Interviewer: What is the target, and where does the binder sit?

Designer: ZapA is a bacterial cell division protein. The 79-residue minibinder lays two helices against a largely hydrophobic helical surface, while its N-terminal loop runs along a ZapA strand.

Interviewer: Here is the ZapA sequence: MNVRITIRGRQYTLRTDEPEEDLTAIAAYVDGKMAELSRSSFDEYTIALLAALNIAQEFHRFRKQMSERLEGVDREMAAISAILEAALPEEALGDDLLPVSDDDLGDPDTEQ

And the starting binder: SAIELIPDPGVSPKMDIVLAFAILVAYLPFRYQKIDANGGKAPEEELEELEELEEEAEEGYDEVQEELEEALADNAANN

The two are predicted to dock like this:
Amino acid sequence: MNVRITIRGRQYTLRTDEPEEDLTAIAAYVDGKMAELSRSSFDEYTIALLAALNIAQEFHRFRKQMSERLEGVDREMAAISAILEAALPEEALGDDLLPVSDDDLGDPDTEQ
Amino acid sequence: SAIELIPDPGVSPKMDIVLAFAILVAYLPFRYQKIDANGGKAPEEELEELEELEEEAEEGYDEVQEELEEALADNAANN
Repeated sequence: MNVRITIRGRQYTLRTDEPEEDLTAIAAYVDGKMAELSRSSFDEYTIALLAALNIAQEFHRFRKQMSERLEGVDREMAAISAILEAALPEEALGDDLLPVSDDDLGDPDTEQ
Repeated sequence: SAIELIPDPGVSPKMDIVLAFAILVAYLPFRYQKIDANGGKAPEEELEELEELEEEAEEGYDEVQEELEEALADNAANN
């Protein structure tokens, strides 16, 4: 099946088995990336290269996040959480500090 | 393949290649999100196709990165 898409005001033809509305959304995403860069002094070919690499880097991050979720990325998330806990004593300001387990009877939320 | 850009005689072949790559790498997350919405289940045939598309994307990434480095170097050398 042939689907017509528009990128940077030019029409291209895709041969695909995917629904046209999905390809139109993908094309709009690519077009949007190029449009963000079109304010530069680069020519259209260089803009396309930059947009393509930006999209590829987003895909690599997406894929890495998926792989890390499956392969015990918990180590990196634990390290980030530790940095945030060290940096966020200010978030614990107010009346309620993070409870330490020595005094669980002092937590008023457990009574009803 | 699942998506193929048909070359346009009115467009530079280099531009067609770059746009085909951009479309491919934008398409892959949509495929994975669809599988994820289906509980992570897909036919063996679809998973094999996705692996082939990822290999194509890795090759395209290297080529596009080299082309960008050349384009930027030519731009700087033109001072």

How are mutants judged?

Designer: All structures and effects on binding are computed, not measured. Each mutant is compared with the baseline, the best design so far, and its substitutions carry forward only if it comes out ahead.

Interviewer: What does G10E do? The glycine's backbone hydrogen-bonds to ZapA's R10.

Designer: The prediction is about level. Glutamate only grazes that arginine, so the opposite charges apparently add little.

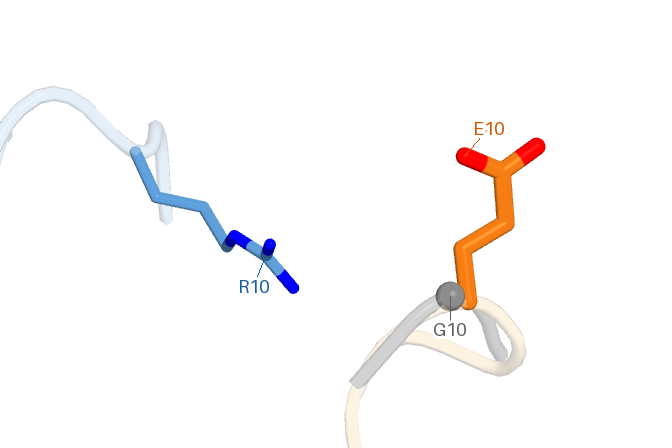
G10E beside ZapA's R10, with the old side chain gray, the new one orange and target residues blue. Only one of the repeated predictions is pictured each time, with dashes for its possible hydrogen bonds; the description keeps to bonds found in a majority of the models.

Interviewer: And P29F, in the first helix, where proline rests against ZapA's F59 and F62?

Designer: It comes out ahead and becomes the baseline. Phenylalanine keeps both contacts and adds the target's Y29 and E58. Either that packing or removing a helix-straining proline could be responsible.

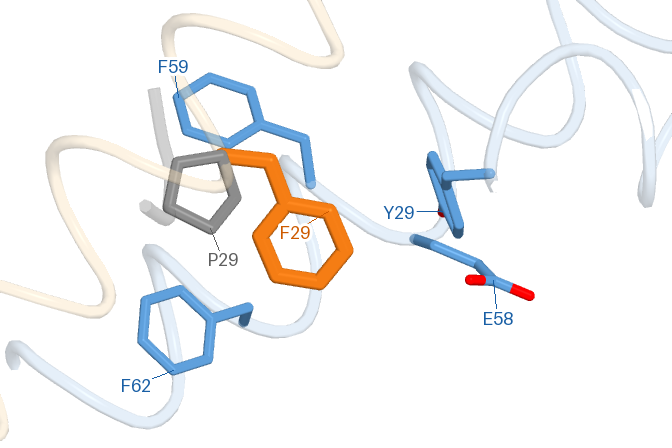
P29F with ZapA's Y29, E58, F59 and F62.

Interviewer: What about F30S/L68F? Binder F30 touches ZapA's A25, I26 and Y29; L68, in the second helix, meets ZapA's L49, L50 and L53.

Designer: Essentially a tie. Serine gives up most of its position's packing, while the new phenylalanine also reaches the target's T46. A loss and a gain may cancel.

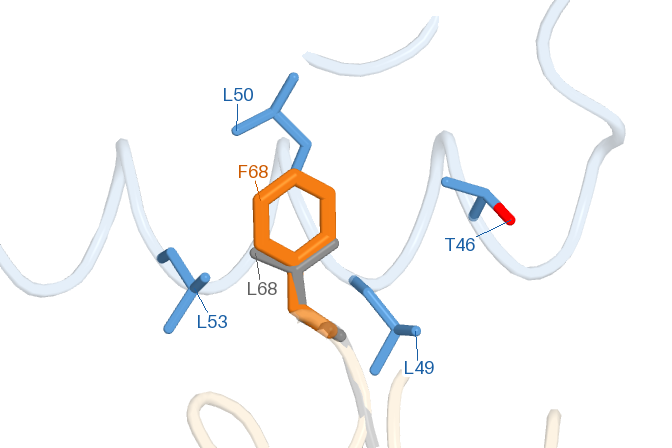
L68F with ZapA's T46, L49, L50 and L53.

Interviewer: F29T replaces the ring lying against ZapA's Y29, E58, F59 and F62. What happens?

Designer: The prediction hardly moves, although threonine only brushes the two phenylalanines. That suggests the earlier gain owes more to losing proline than to adding a ring.

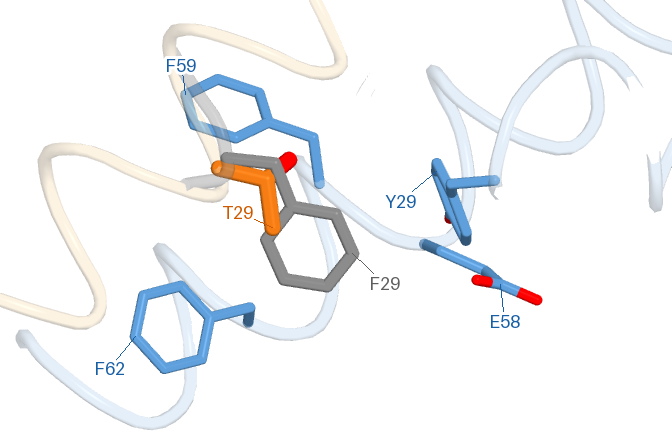
F29T with ZapA's Y29, E58, F59 and F62.

Interviewer: How about S1E, where serine lightly touches ZapA's D17?

Designer: That mutant comes out behind. Glutamate sits close to the aspartate, so repulsion is a likely cause, and the binder's I3 and I6 also lose some packing.

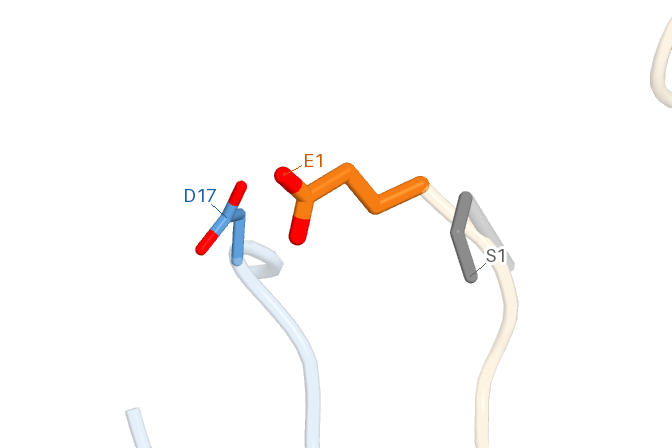
S1E beside ZapA's D17.

Interviewer: And Y61I? This second-helix tyrosine covers ZapA's L53 and A56.

Designer: It finishes about even. Isoleucine retains only the alanine contact, but a new hydrogen bond from binder E58 to target H60 may compensate.

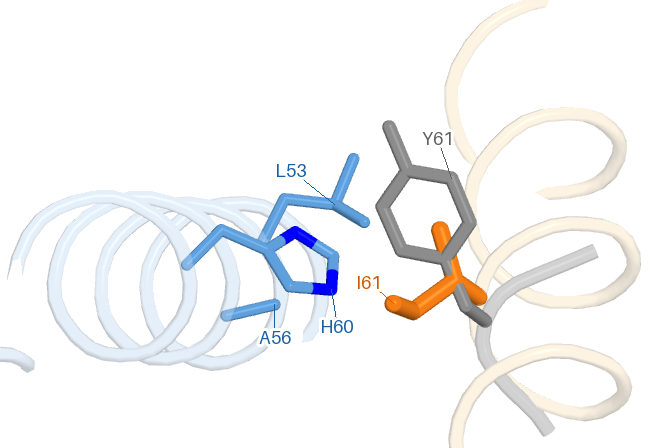
Y61I with ZapA's L53, A56 and H60.

Interviewer: What of G39Y, at a loop glycine that skims ZapA's L70?

Designer: No real change is predicted. Tyrosine makes equally little contact, probably because this position lies at the interface's edge.

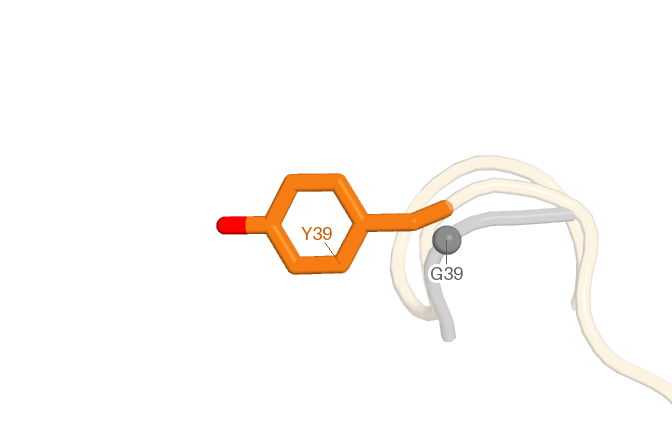
G39Y, with no target residue close enough to be drawn.

Interviewer: L68R changes the leucine facing ZapA's L49, L50 and L53. How does it fare?

Designer: It falls behind in the prediction. Arginine loses the target's L49, and its charge presumably suits this leucine patch poorly, whereas hydrophobic phenylalanine is tolerated in the earlier pair.

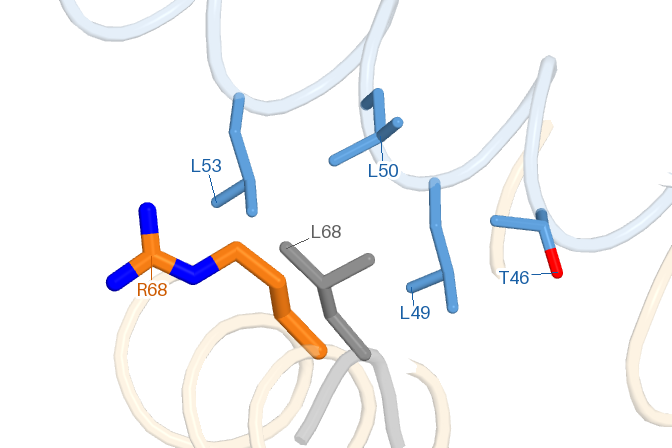
L68R with ZapA's T46, L49, L50 and L53.

Interviewer: Take I3Y/E54I. Binder I3 contacts ZapA's T16 and L23, while binder E54 touches ZapA's F59 and forms a salt bridge with its R63.

Designer: The pair draws level with the baseline. Tyrosine shifts to the target's L14, and isoleucine lies against both of the glutamate's partners. New contacts, including a salt bridge from binder D16 to target R10, may offset those lost.

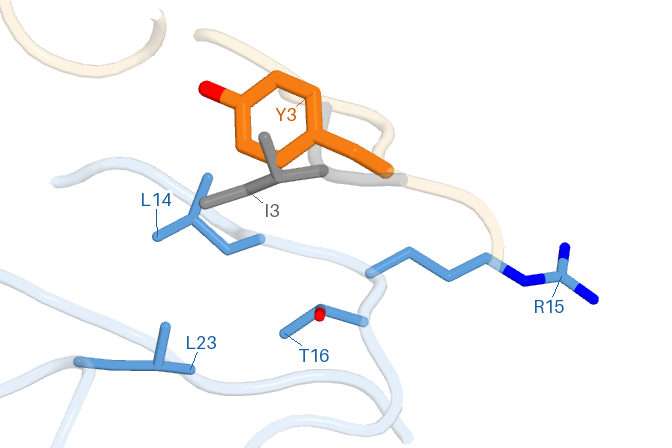
I3Y with ZapA's L14, R15, T16 and L23.

Interviewer: And Q33L/E67L? The glutamine leans on ZapA's F62; the glutamate hydrogen-bonds to ZapA's Y45 and touches its L49.

Designer: This mutant comes out ahead, and both substitutions join the baseline. Binder L33 keeps the phenylalanine contact, while L67 makes only glancing ones. The contacts don't explain the gain; leucine's hydrophobicity or preference for helices might, but neither substitution can be credited alone.

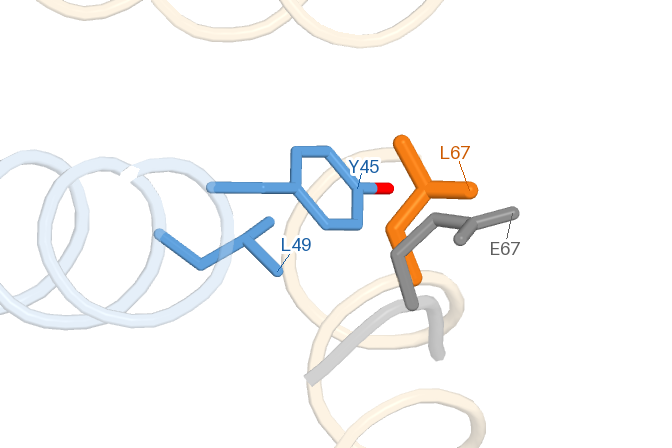
E67L with ZapA's Y45 and L49.

Interviewer: What does E54Q do to the glutamate that touches ZapA's F59 and pairs with its R63?

Designer: The result is roughly unchanged. Glutamine keeps the packing and hydrogen-bonds to the arginine, so the charge seems dispensable.

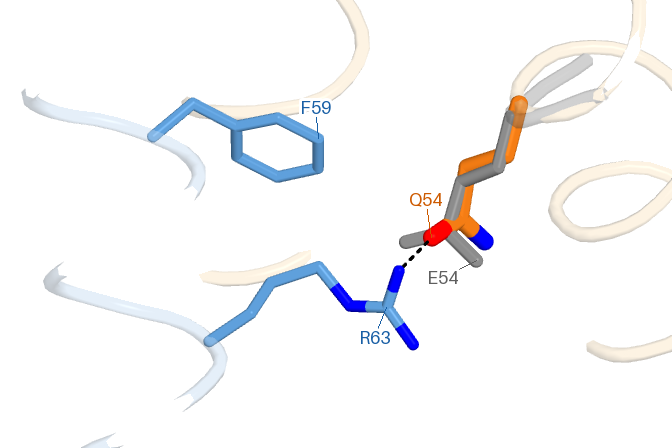
E54Q with ZapA's F59 and R63.

Interviewer: Consider I6Y/Y32Q. Binder I6 contacts ZapA's T13 and R15, pairing backbones with the former. Binder Y32 lies against ZapA's F59, R63 and M66, hydrogen-bonding to the arginine.

Designer: The prediction puts it far behind. Binder Y6 preserves the strand contacts, but Q32 trades all its predecessor's partners for the target's F62. That points toward position 32, though neither substitution is isolated.

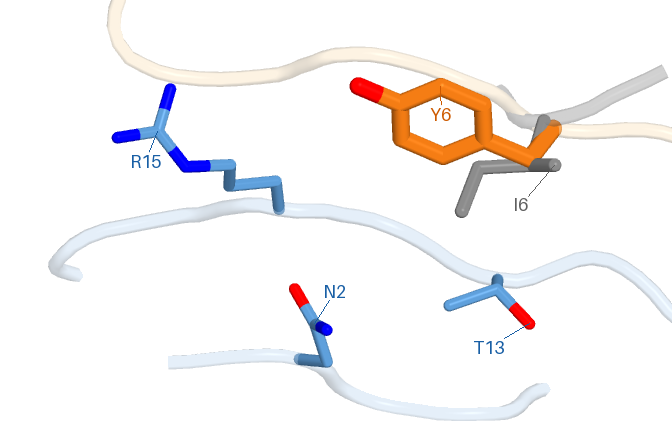
I6Y with ZapA's N2, T13 and R15.

Interviewer: And I3T? In this baseline, the isoleucine rests on ZapA's T16.

Designer: It comes out far behind. Threonine finds no stable contact, and the backbone hydrogen bond from binder A2 to target T16 disappears. Since tyrosine is tolerated in a pair, the loop probably needs a sizeable hydrophobic anchor here.

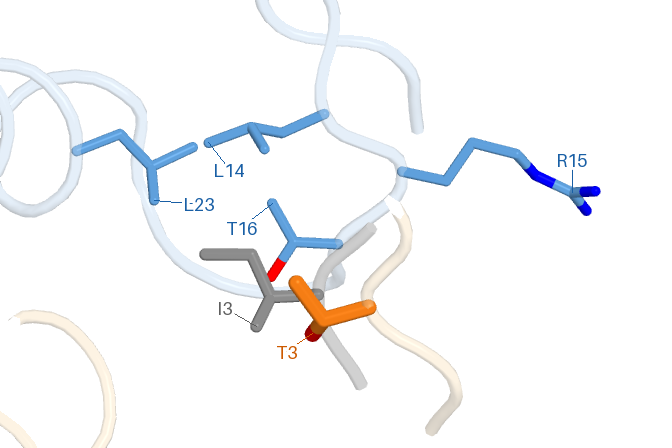
I3T with ZapA's L14, R15, T16 and L23.

Interviewer: What about V11D/E54Y? The loop valine grazes ZapA's R10 and Y12, and the glutamate meets ZapA's F59 and R63.

Designer: Neither ahead nor behind, to speak of. Aspartate scarcely touches the target, and tyrosine retains both partners without the salt bridge. Both positions appear permissive.

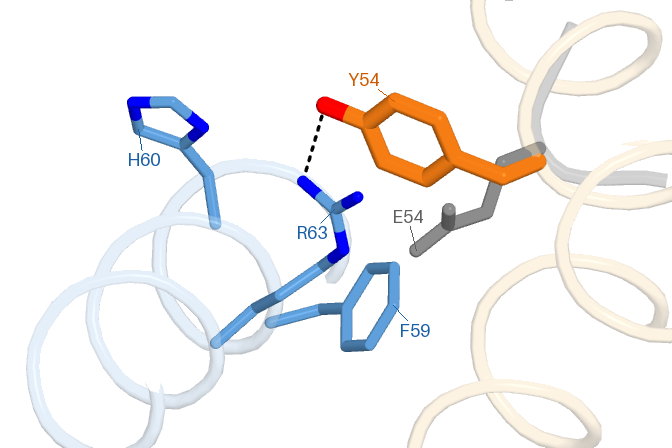
E54Y with ZapA's F59, H60 and R63.

Interviewer: How does A22Y fare? This first-helix alanine sits against ZapA's V30 and A52.

Designer: It trails by a wide margin in the prediction. Tyrosine adds the target's M34, A51 and I55 and hydrogen-bonds to its V30 backbone, yet binder A26 and F30 lose target Y29. The ring probably crowds a tight spot and displaces the helix.

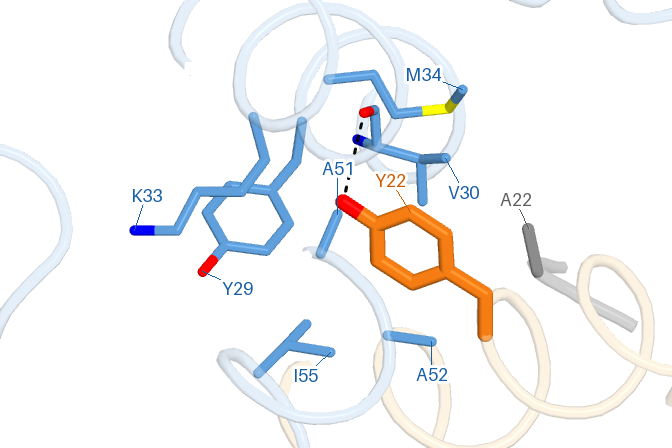
A22Y with ZapA's Y29, V30, K33, M34, A51, A52 and I55.

Interviewer: And Y27D? That first-helix tyrosine contacts ZapA's I26 and E18, hydrogen-bonding to the latter.

Designer: It comes out ahead, giving a new baseline. Aspartate keeps the isoleucine contact but puts a like charge near the glutamate, so its own contacts don't explain the result. Nearby adjustments may help: binder I3 now reaches target E18, and binder I23 reaches target I26.

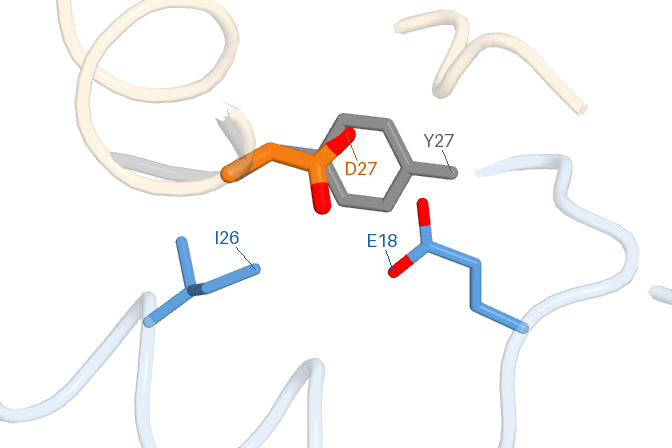
Y27D with ZapA's E18 and I26.

Interviewer: What of K34N/L67V? The lysine forms a salt bridge with ZapA's D22, and the leucine skims ZapA's Y45 and L49.

Designer: That pair lands far behind. Asparagine holds no lasting contact, valine settles against the target's Y45, and binder F29, I35 and E54 lose some packing. The missing salt bridge is a plausible cause, but valine's weaker helix preference could also matter.

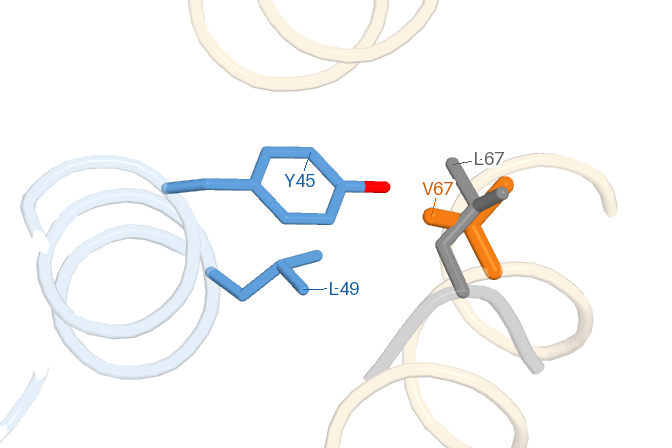
L67V with ZapA's Y45 and L49.

Interviewer: Which design ranks best overall?

Designer: The one carrying Y27D/P29F/Q33L/E67L, which comes out far ahead of the start and has a confidently predicted interface: SAIELIPDPGVSPKMDIVLAFAILVADLFFRYLKIDANGGKAPEEELEELEELEEEAEEGYDEVQELLEEALADNAANN

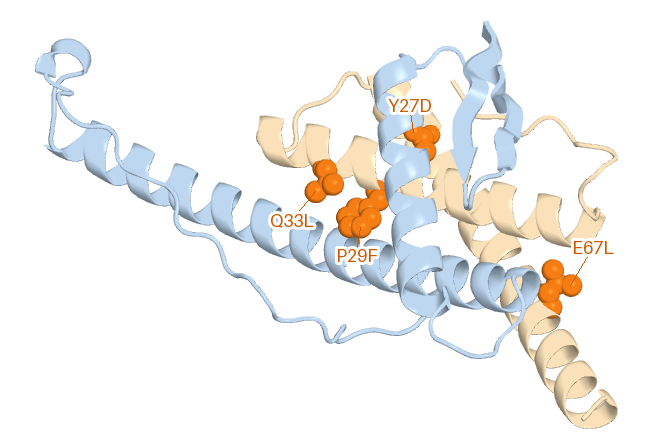
The final complex, with ZapA pale blue, the binder pale orange and side chains that differ from the start as orange spheres.

Interviewer: So what does ZapA want from a binder?

Designer: The predictions favor a loop that pairs backbones with ZapA's strand through binder positions 4 and 6, anchored by a large hydrophobic residue at 3. Along the binder's helices, M15, V18, F21 and V25 cover the hydrophobic face, with a small residue at 22, a nonpolar one at 68 and preferably no proline at 29. Aspartate is favored over tyrosine at 27, for unclear reasons. Paired substitutions lend more tentative support to the binder's Y32, L33, K34 and L67, while positions 10, 39, 54 and 61 tolerate the changes tried.

The predictions argue against negative charge at position 1, arginine on ZapA's leucine patch, and a bulky ring at 22, even when it adds contacts.